The target is an SCP domain-containing protein from Beta vulgaris subsp. vulgaris.

Target sequence: MKLFVCLLCIIFSSSFLKSHAEDDQKQFLEAHNTVRAQVGVAPLVWNQTLASFAQQFADKVKQKCDNTMKSGGPYGENTAGGYAAFRIIDAVSQWVQQKENYDQQSNVCKNGKECKQYKQVVCKESKYIGCATILCGAGWPFVVCEYDPPCSG

Starting minibinder sequence: MKKLKLVKSTTEGNATSLEFQDEENDATRVYIFRSGKKVGAQIIQRDKGYVSNAKDIKVEGNKLSVEDEWTKKTLTYEISDEDREKILKVIQ

In silico complex, binder last:
């Protein structure tokens, strides 16, 4: 009886976790592809290999909760961190905010400013995306997206 | 001066998060957060797609001030006496 009850709990937990992962996937795709459509760039397609890579990296980040960490992988990469109520849309908005530092005519960042996160979100070369979210410490979300091909500029 | 109202207080383990709403714009949130010794703030304006971390949290009378790390400008808000006390417990 105890083992049977534990098996049922495992089954429910597994199904519940799958549903949340699909909701996160949808949110990441919609947030990116809304912005990409506004600038006339083809939508990104979800890729599970990239998502698994993002998850493995996020798990490493969880140990120190240092949002300056880089995965060192071969993909384009955006990271974000926030407090308690930080959502997927907030992460993507933070990356897109760098648009004000972007010179569209020259395709470079304005003098000494950061724009690489925005360039990756709207990069024509990138076809695939995979992302992960984890909770650092007591409710500090960390978000990472991986892009393939990476944005070259 | 924009006035903030506390709309949610969450405590989980050694972390406390205070969520404030701009009284004139419910899409604007200001967060003040502590986790252990780490204290921080974040400004989110979802109707504008704006998210910025903030630091140098100060309370002087009924004024809450933070430095917006994106713009490097100090933002100042009016807060109630009750909310002032809650903020002080978080940032000390």

All structures here are computed rather than measured, so every effect on binding is a prediction.

The first variant carries Val51Ile, in strand 5 of the binder. Val51 rests against the target's helical residues Asp90 and Gln94, and its backbone forms a hydrogen bond with Gln97. For this variant, the predicted affinity declines sharply, and the starting design remains the baseline. The model cannot place the mutant on the target with confidence, so there are no new contacts to inspect. Isoleucine is only one methylene group larger than valine, which suggests that this site has little room to spare.

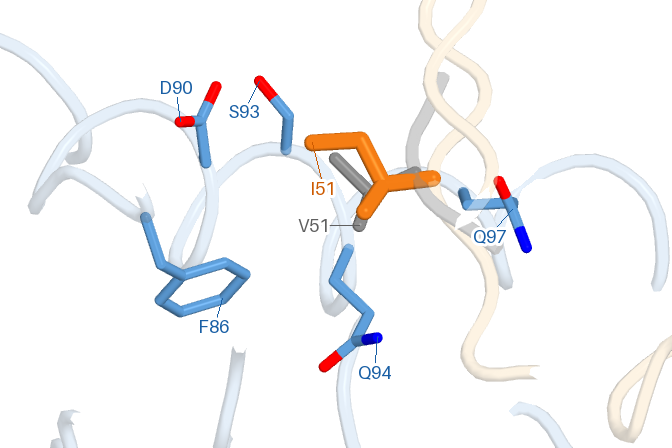
Val51Ile is shown near target residues Asp90, Gln94 and Gln97, with the old side chain in gray, the new one in orange and the target in blue. Each close-up shows one of several predicted models, with close polar atoms joined by dashes; the description keeps to bonds found in a majority of the models.

The next mutation is Phe33Leu, in strand 3, where the phenylalanine lies against the target's aromatic residues Tyr83 and Trp140. The predicted effect on binding is detrimental, and the baseline is unchanged. Leucine reaches both rings, and the binder's Tyr31 gains a contact with Tyr83, so lost partners do not explain the decline. The branched side chain may simply fit the two rings less comfortably than a flat one does.

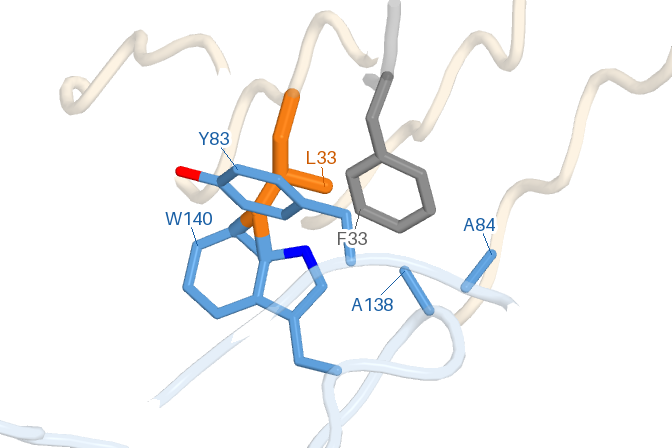
Phe33Leu is shown with target residues Tyr83 and Trp140.

Ala41Val and Tyr50Phe are tested together. Ala41, in strand 4, only grazes the target's Tyr83, while Tyr50, in strand 5, leans on its Gln97. Under these mutations, computed affinity goes down steeply, and neither is kept. No reliable bound structure emerges. The added bulk at position 41 could disturb the strand, or the missing hydroxyl at position 50 could matter beside a polar partner, but the two effects cannot be separated.

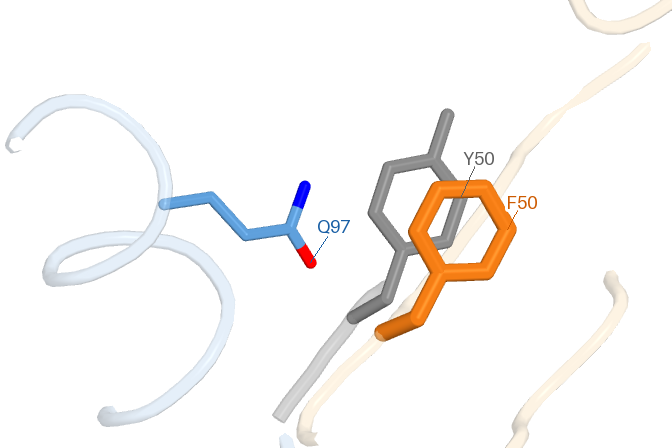
Tyr50Phe is shown beside the target's Gln97.

Tyr31Pro alters strand 3 at a residue that contacts Ala85, in a target loop. The binder bearing this mutation is predicted to engage the target more tightly than the baseline does, and it becomes the new baseline. Pro31 touches both Tyr83 and Ala85, and the binder's Glu19 and Ile44 now reach Ala85 as well. Proline often disrupts strands because it lacks a backbone NH, but here its compact, nonpolar ring probably lets the loop settle closer to the sheet.

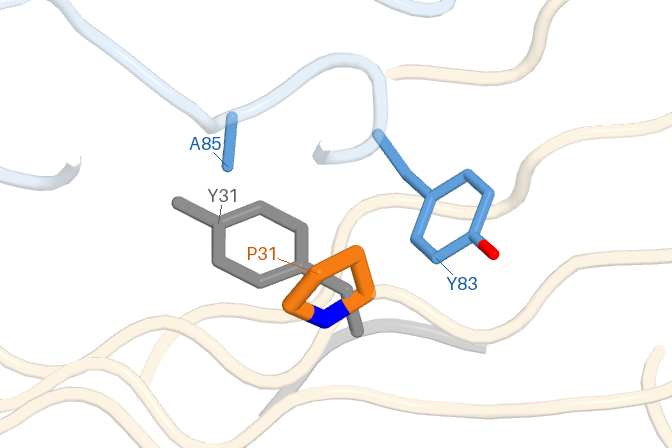
Tyr31Pro is shown with target residues Tyr83 and Ala85.

The following variant combines Gln42Phe with Val51Ile. Gln42, in strand 4, forms hydrogen bonds to the backbone of the target's Gly81 and Tyr83 and lies against Tyr83 and Phe86. Val51 still meets Asp90, Gln94 and Gln97. Against the baseline, this pair likely loses on binding by a wide margin, and it is discarded. The model finds no convincing arrangement for the complex. A phenylalanine side chain cannot make glutamine's hydrogen bonds, but Val51Ile gives a large predicted loss even alone, so the cost of Gln42Phe is unknown.

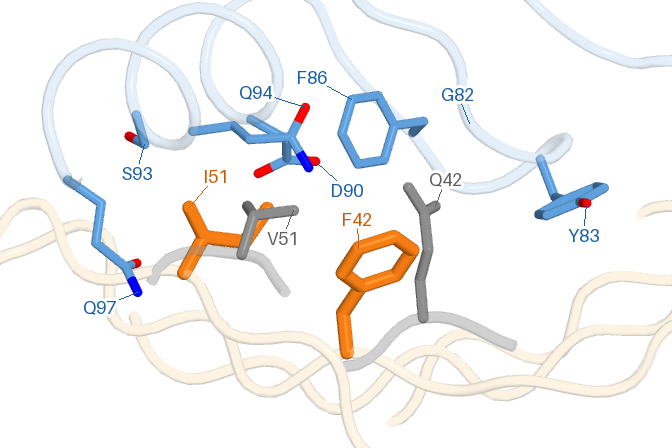
Gln42Phe and Val51Ile are shown with target residues including Tyr83, Phe86, Asp90 and Gln94.

Thr11Ser, Arg46Lys and Tyr50Met come as a set. Thr11, in strand 1, brushes the target's Ala138, and Tyr50 contacts its Gln97. The binder's loop residue Arg46 forms a salt bridge with Asp90 and a hydrogen bond to the backbone of Ala85, while lying against the like-charged Arg87. The binder bearing all three mutations is expected to stick to the target much worse than the baseline, which stays in place. Its position on the target is uncertain. Lysine keeps the positive charge but may be unable to serve two partners as arginine's broad guanidinium group does, although the other mutations could also be responsible.

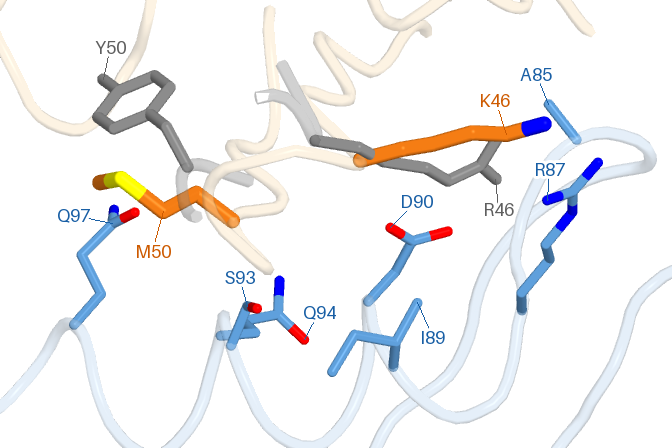
Arg46Lys and Tyr50Met are shown near target residues Ala85, Arg87, Asp90 and Gln97, with the variant superimposed on the earlier design's pose.

Glu19Pro changes a strand 2 residue that touches the target's Ala84 and Ala85. For this variant, the modeled affinity declines, and Glu19 is retained. Pro19 contacts only Ala84, and the binder's Ile44 also loses Ala85. Proline removes a negative charge and constrains the backbone, either of which could loosen the fit around this loop. Its predicted benefit at position 31 evidently does not transfer to position 19.

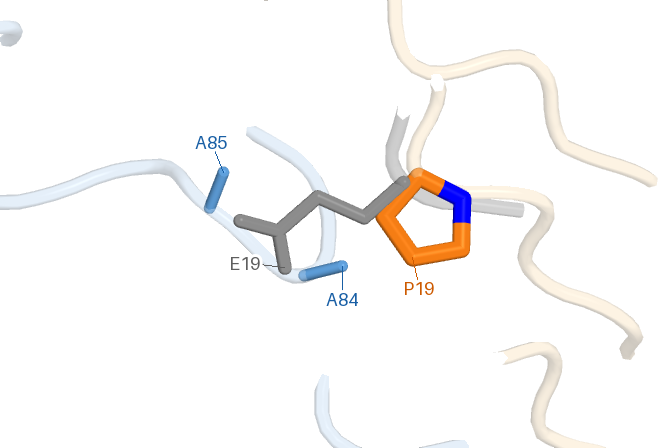
Glu19Pro is shown with target residues Ala84 and Ala85.

Ser17Ala and Glu19Asp each trim a side chain in strand 2. Ser17 lies at the fringe of the target's Tyr83, Ala84, Ala138 and Trp140, and Glu19 contacts Ala84 and Ala85. Their predicted effect on binding is favorable, and both enter the baseline. Asp19 keeps the same partners, while Ala17 makes only faint contact with Ala84 and Ala138. The contacts offer no clear explanation, and neither mutation can take the credit alone. Removing a hydroxyl from a largely nonpolar patch may help, as may shortening the acidic side chain.

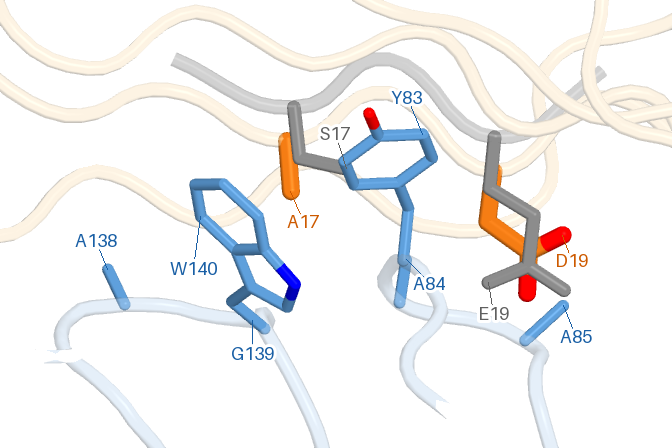
Ser17Ala and Glu19Asp are shown with target residues including Tyr83, Ala84, Ala85 and Ala138.

Asp19Gln replaces that aspartate, which rests on the target's Ala84 and Ala85, with a longer, neutral residue. Under this mutation, predicted affinity goes down, so Asp19 stays. Gln19 touches both alanines, and the binder's Ala15 gains a contact with Trp140, so the contacts again fail to account for the result. A preference for a short, negatively charged side chain would fit the comparisons at this position.

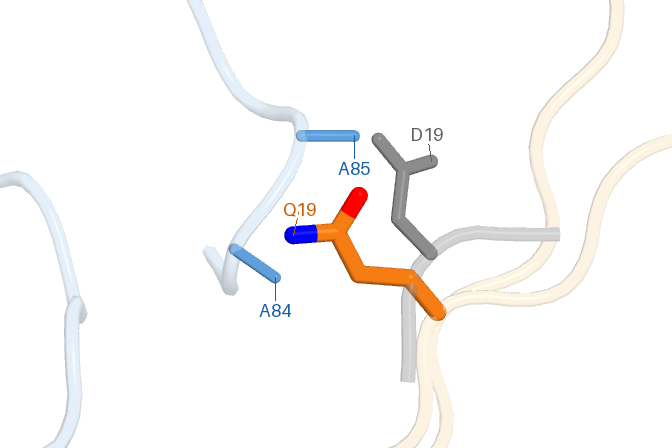
Asp19Gln is shown with target residues Ala84 and Ala85.

Another variant pairs Asp19Val with Trp70Asn. Asp19 contacts the same two target alanines. Trp70, in a binder loop, spreads across the target's helical residues Gln97, Gln98 and Glu100 and forms a hydrogen bond with Glu100. The binder bearing these mutations is predicted to engage the target far less tightly than the baseline does, and both are dropped. No dependable model of the complex results. Asparagine probably cannot cover the surface that the indole ring does, but the loss of the acid at position 19 may also contribute.

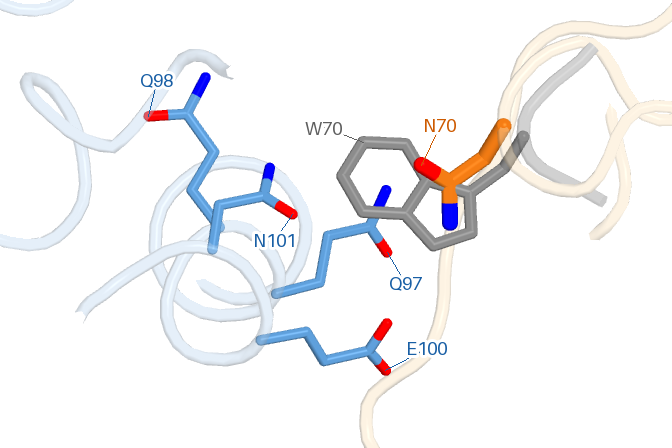
Trp70Asn is shown with target residues Gln97, Gln98, Glu100 and Asn101.

Glu12Arg and Gln42Arg introduce two positive charges. Glu12, in strand 1, touches the target's Ala138. Gln42 forms hydrogen bonds to the backbone of Gly81 and Tyr83 and contacts Gly82, Tyr83 and Phe86. Against the baseline, this variant likely loses heavily on binding, and it is set aside. Arg12 still reaches Ala138, but Arg42 gives up the hydrogen bond to Tyr83 and the contact with Gly82. The binder's Asp19 and Arg29 also lose Ala85, and its Ile44 loses Phe86. This pattern suggests that the longer residue at position 42 displaces the target loop, although the charge reversal at position 12 may share the blame.

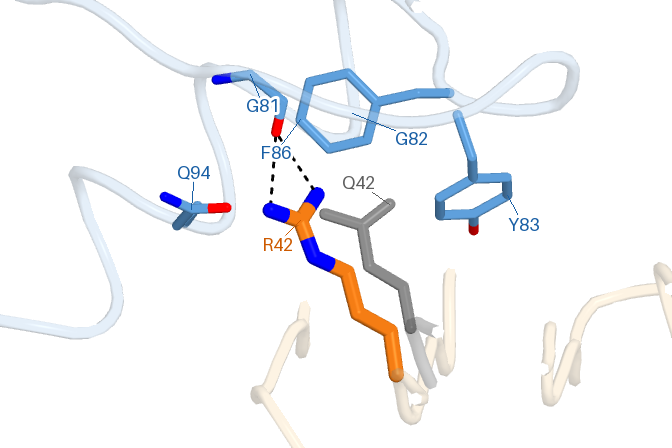
Gln42Arg is shown with target residues Gly81, Gly82, Tyr83 and Phe86.

Phe33Ala reduces the side chain facing the target's Tyr83 and Trp140 to a methyl group. The binder bearing this mutation is expected to stick to the target better than the baseline, and it takes over that role. Despite its size, Ala33 contacts both rings. It may let them approach the sheet more closely, whereas leucine may have retained obstructive bulk without phenylalanine's flat face. Leucine was tested in an earlier background, however, so that comparison is indirect.

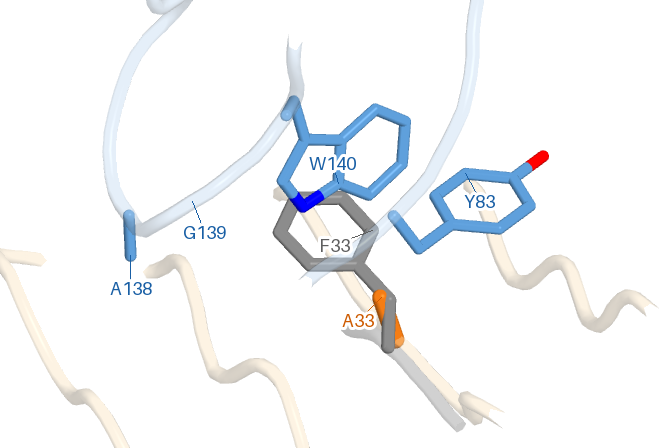
Phe33Ala is shown with target residues Tyr83, Ala138, Gly139 and Trp140.

Arg34Ser, Val51Arg and Trp70Gln are made together. Arg34, in strand 3, has only marginal contact with the target's Trp140. Val51 meets Asp90, Gln94 and Gln97, and Trp70 covers Gln97, Gln98 and Glu100. For this variant, the computed affinity declines greatly, and the baseline stands. The model yields no trustworthy binding geometry. Although arginine could in principle pair with Asp90, it may be too large for a site that disfavors even isoleucine. Removing the tryptophan is another plausible cause.

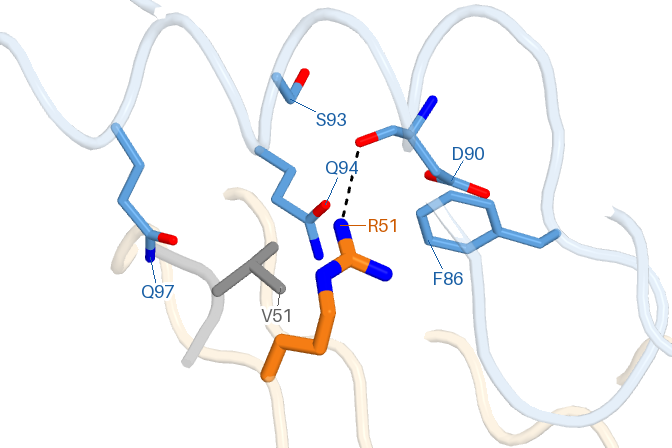
Val51Arg is shown with target residues including Asp90, Gln94 and Gln97.

Arg46Gln and Val51Ala shorten two residues that share the target's Asp90. Arg46 forms the salt bridge to it, bonds to the backbone of Ala85 and touches Arg87 and Ile89, while Val51 also meets Gln94 and Gln97. The predicted effect on binding is strongly detrimental, and neither mutation is adopted. Gln46 retains only the contact with Arg87. Ala51 keeps Asp90 and its backbone hydrogen bond to Gln97 but loses Gln94. A new hydrogen bond from the binder's Glu12 to the backbone of Ala138 apparently cannot offset the combined loss of polar anchoring and packing.

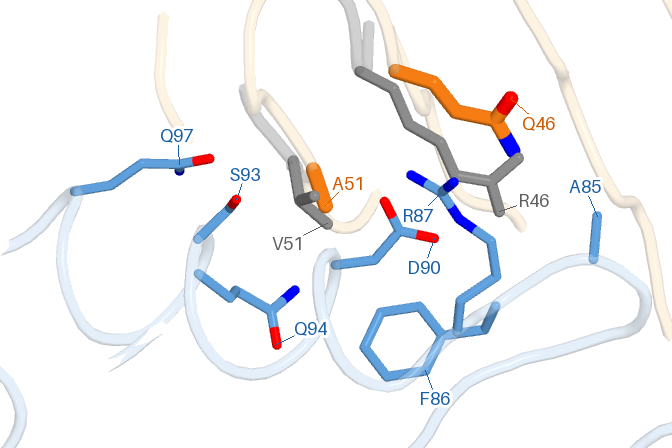
Arg46Gln and Val51Ala are shown with target residues including Ala85, Arg87, Asp90 and Gln94.

Thr10Ile, Asp26Pro and Arg29His affect three parts of the binder. Thr10, in strand 1, skims the target's Ala138, and the loop residue Asp26 has no consistent target contact. Arg29, in strand 3, touches Ala85 and sits near the positively charged Arg87. Under these mutations, predicted affinity goes up, and all three are carried forward. Ile10 now rests on Ala138, His29 keeps Ala85 without the like-charge pairing, and Pro26 still has no regular partner. Elsewhere in the binder, Glu12 bonds to the backbone of Ala138 and Ala17 reaches Gly139, while Ile44 loses Asp90. Better nonpolar packing, less repulsion and a stiffer loop could each contribute, but none is tested separately.

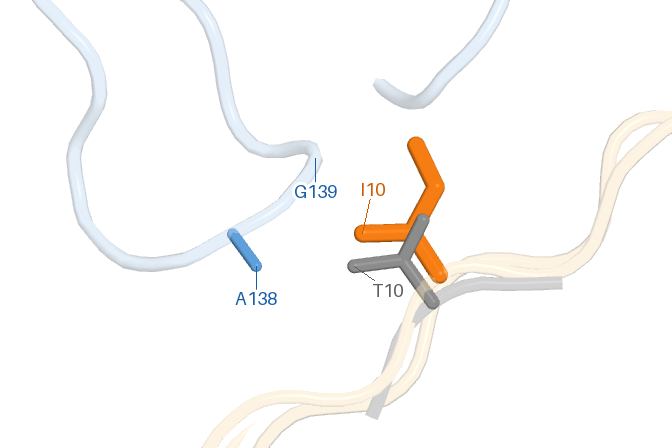
Thr10Ile is shown with target residues Ala138 and Gly139.

This variant is the best design overall, with a confidently modeled interface and much stronger predicted binding than the starting design. It carries Thr10Ile, Ser17Ala, Glu19Asp, Asp26Pro, Arg29His, Tyr31Pro and Phe33Ala.

Final sequence: MKKLKLVKSITEGNATALDFQDEENPATHVPIARSGKKVGAQIIQRDKGYVSNAKDIKVEGNKLSVEDEWTKKTLTYEISDEDREKILKVIQ

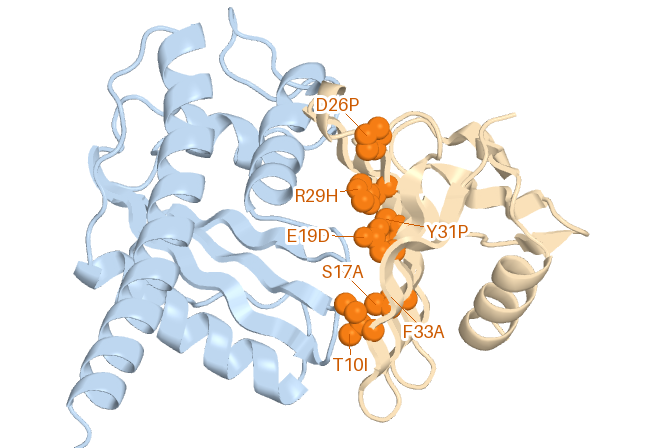
The whole final complex is shown with the target in pale blue, the binder in pale orange and the side chains that differ from the start as orange spheres.

For this target, the predictions favor compact side chains opposite Tyr83, Ala84, Ala85 and Trp140. The clearest cases are proline at binder position 31 and alanine at 33, with alanine at 17 and aspartate at 19 supported as a pair. A nonpolar residue at 10 facing Ala138 and a largely uncharged one at 29 near Arg87 also appear suitable, though they are supported only together with Pro26.

The predictions also favor preserving the binder's anchors. Gln42 supplies an amide for the target backbone at Gly81 and Tyr83, and Arg46 links Ala85 with Asp90. Along the target helix, Val51 provides a small, close-fitting side chain, Tyr50 an aromatic ring against Gln97, and Trp70 a broad ring with a hydrogen bond to Glu100. Every variant that alters one of these five has much weaker predicted binding, although only Val51 is tested alone. The modeled results argue against extra bulk at 51, leucine at 33, proline or glutamine at 19, and the assumption that a chemically similar replacement will be tolerated.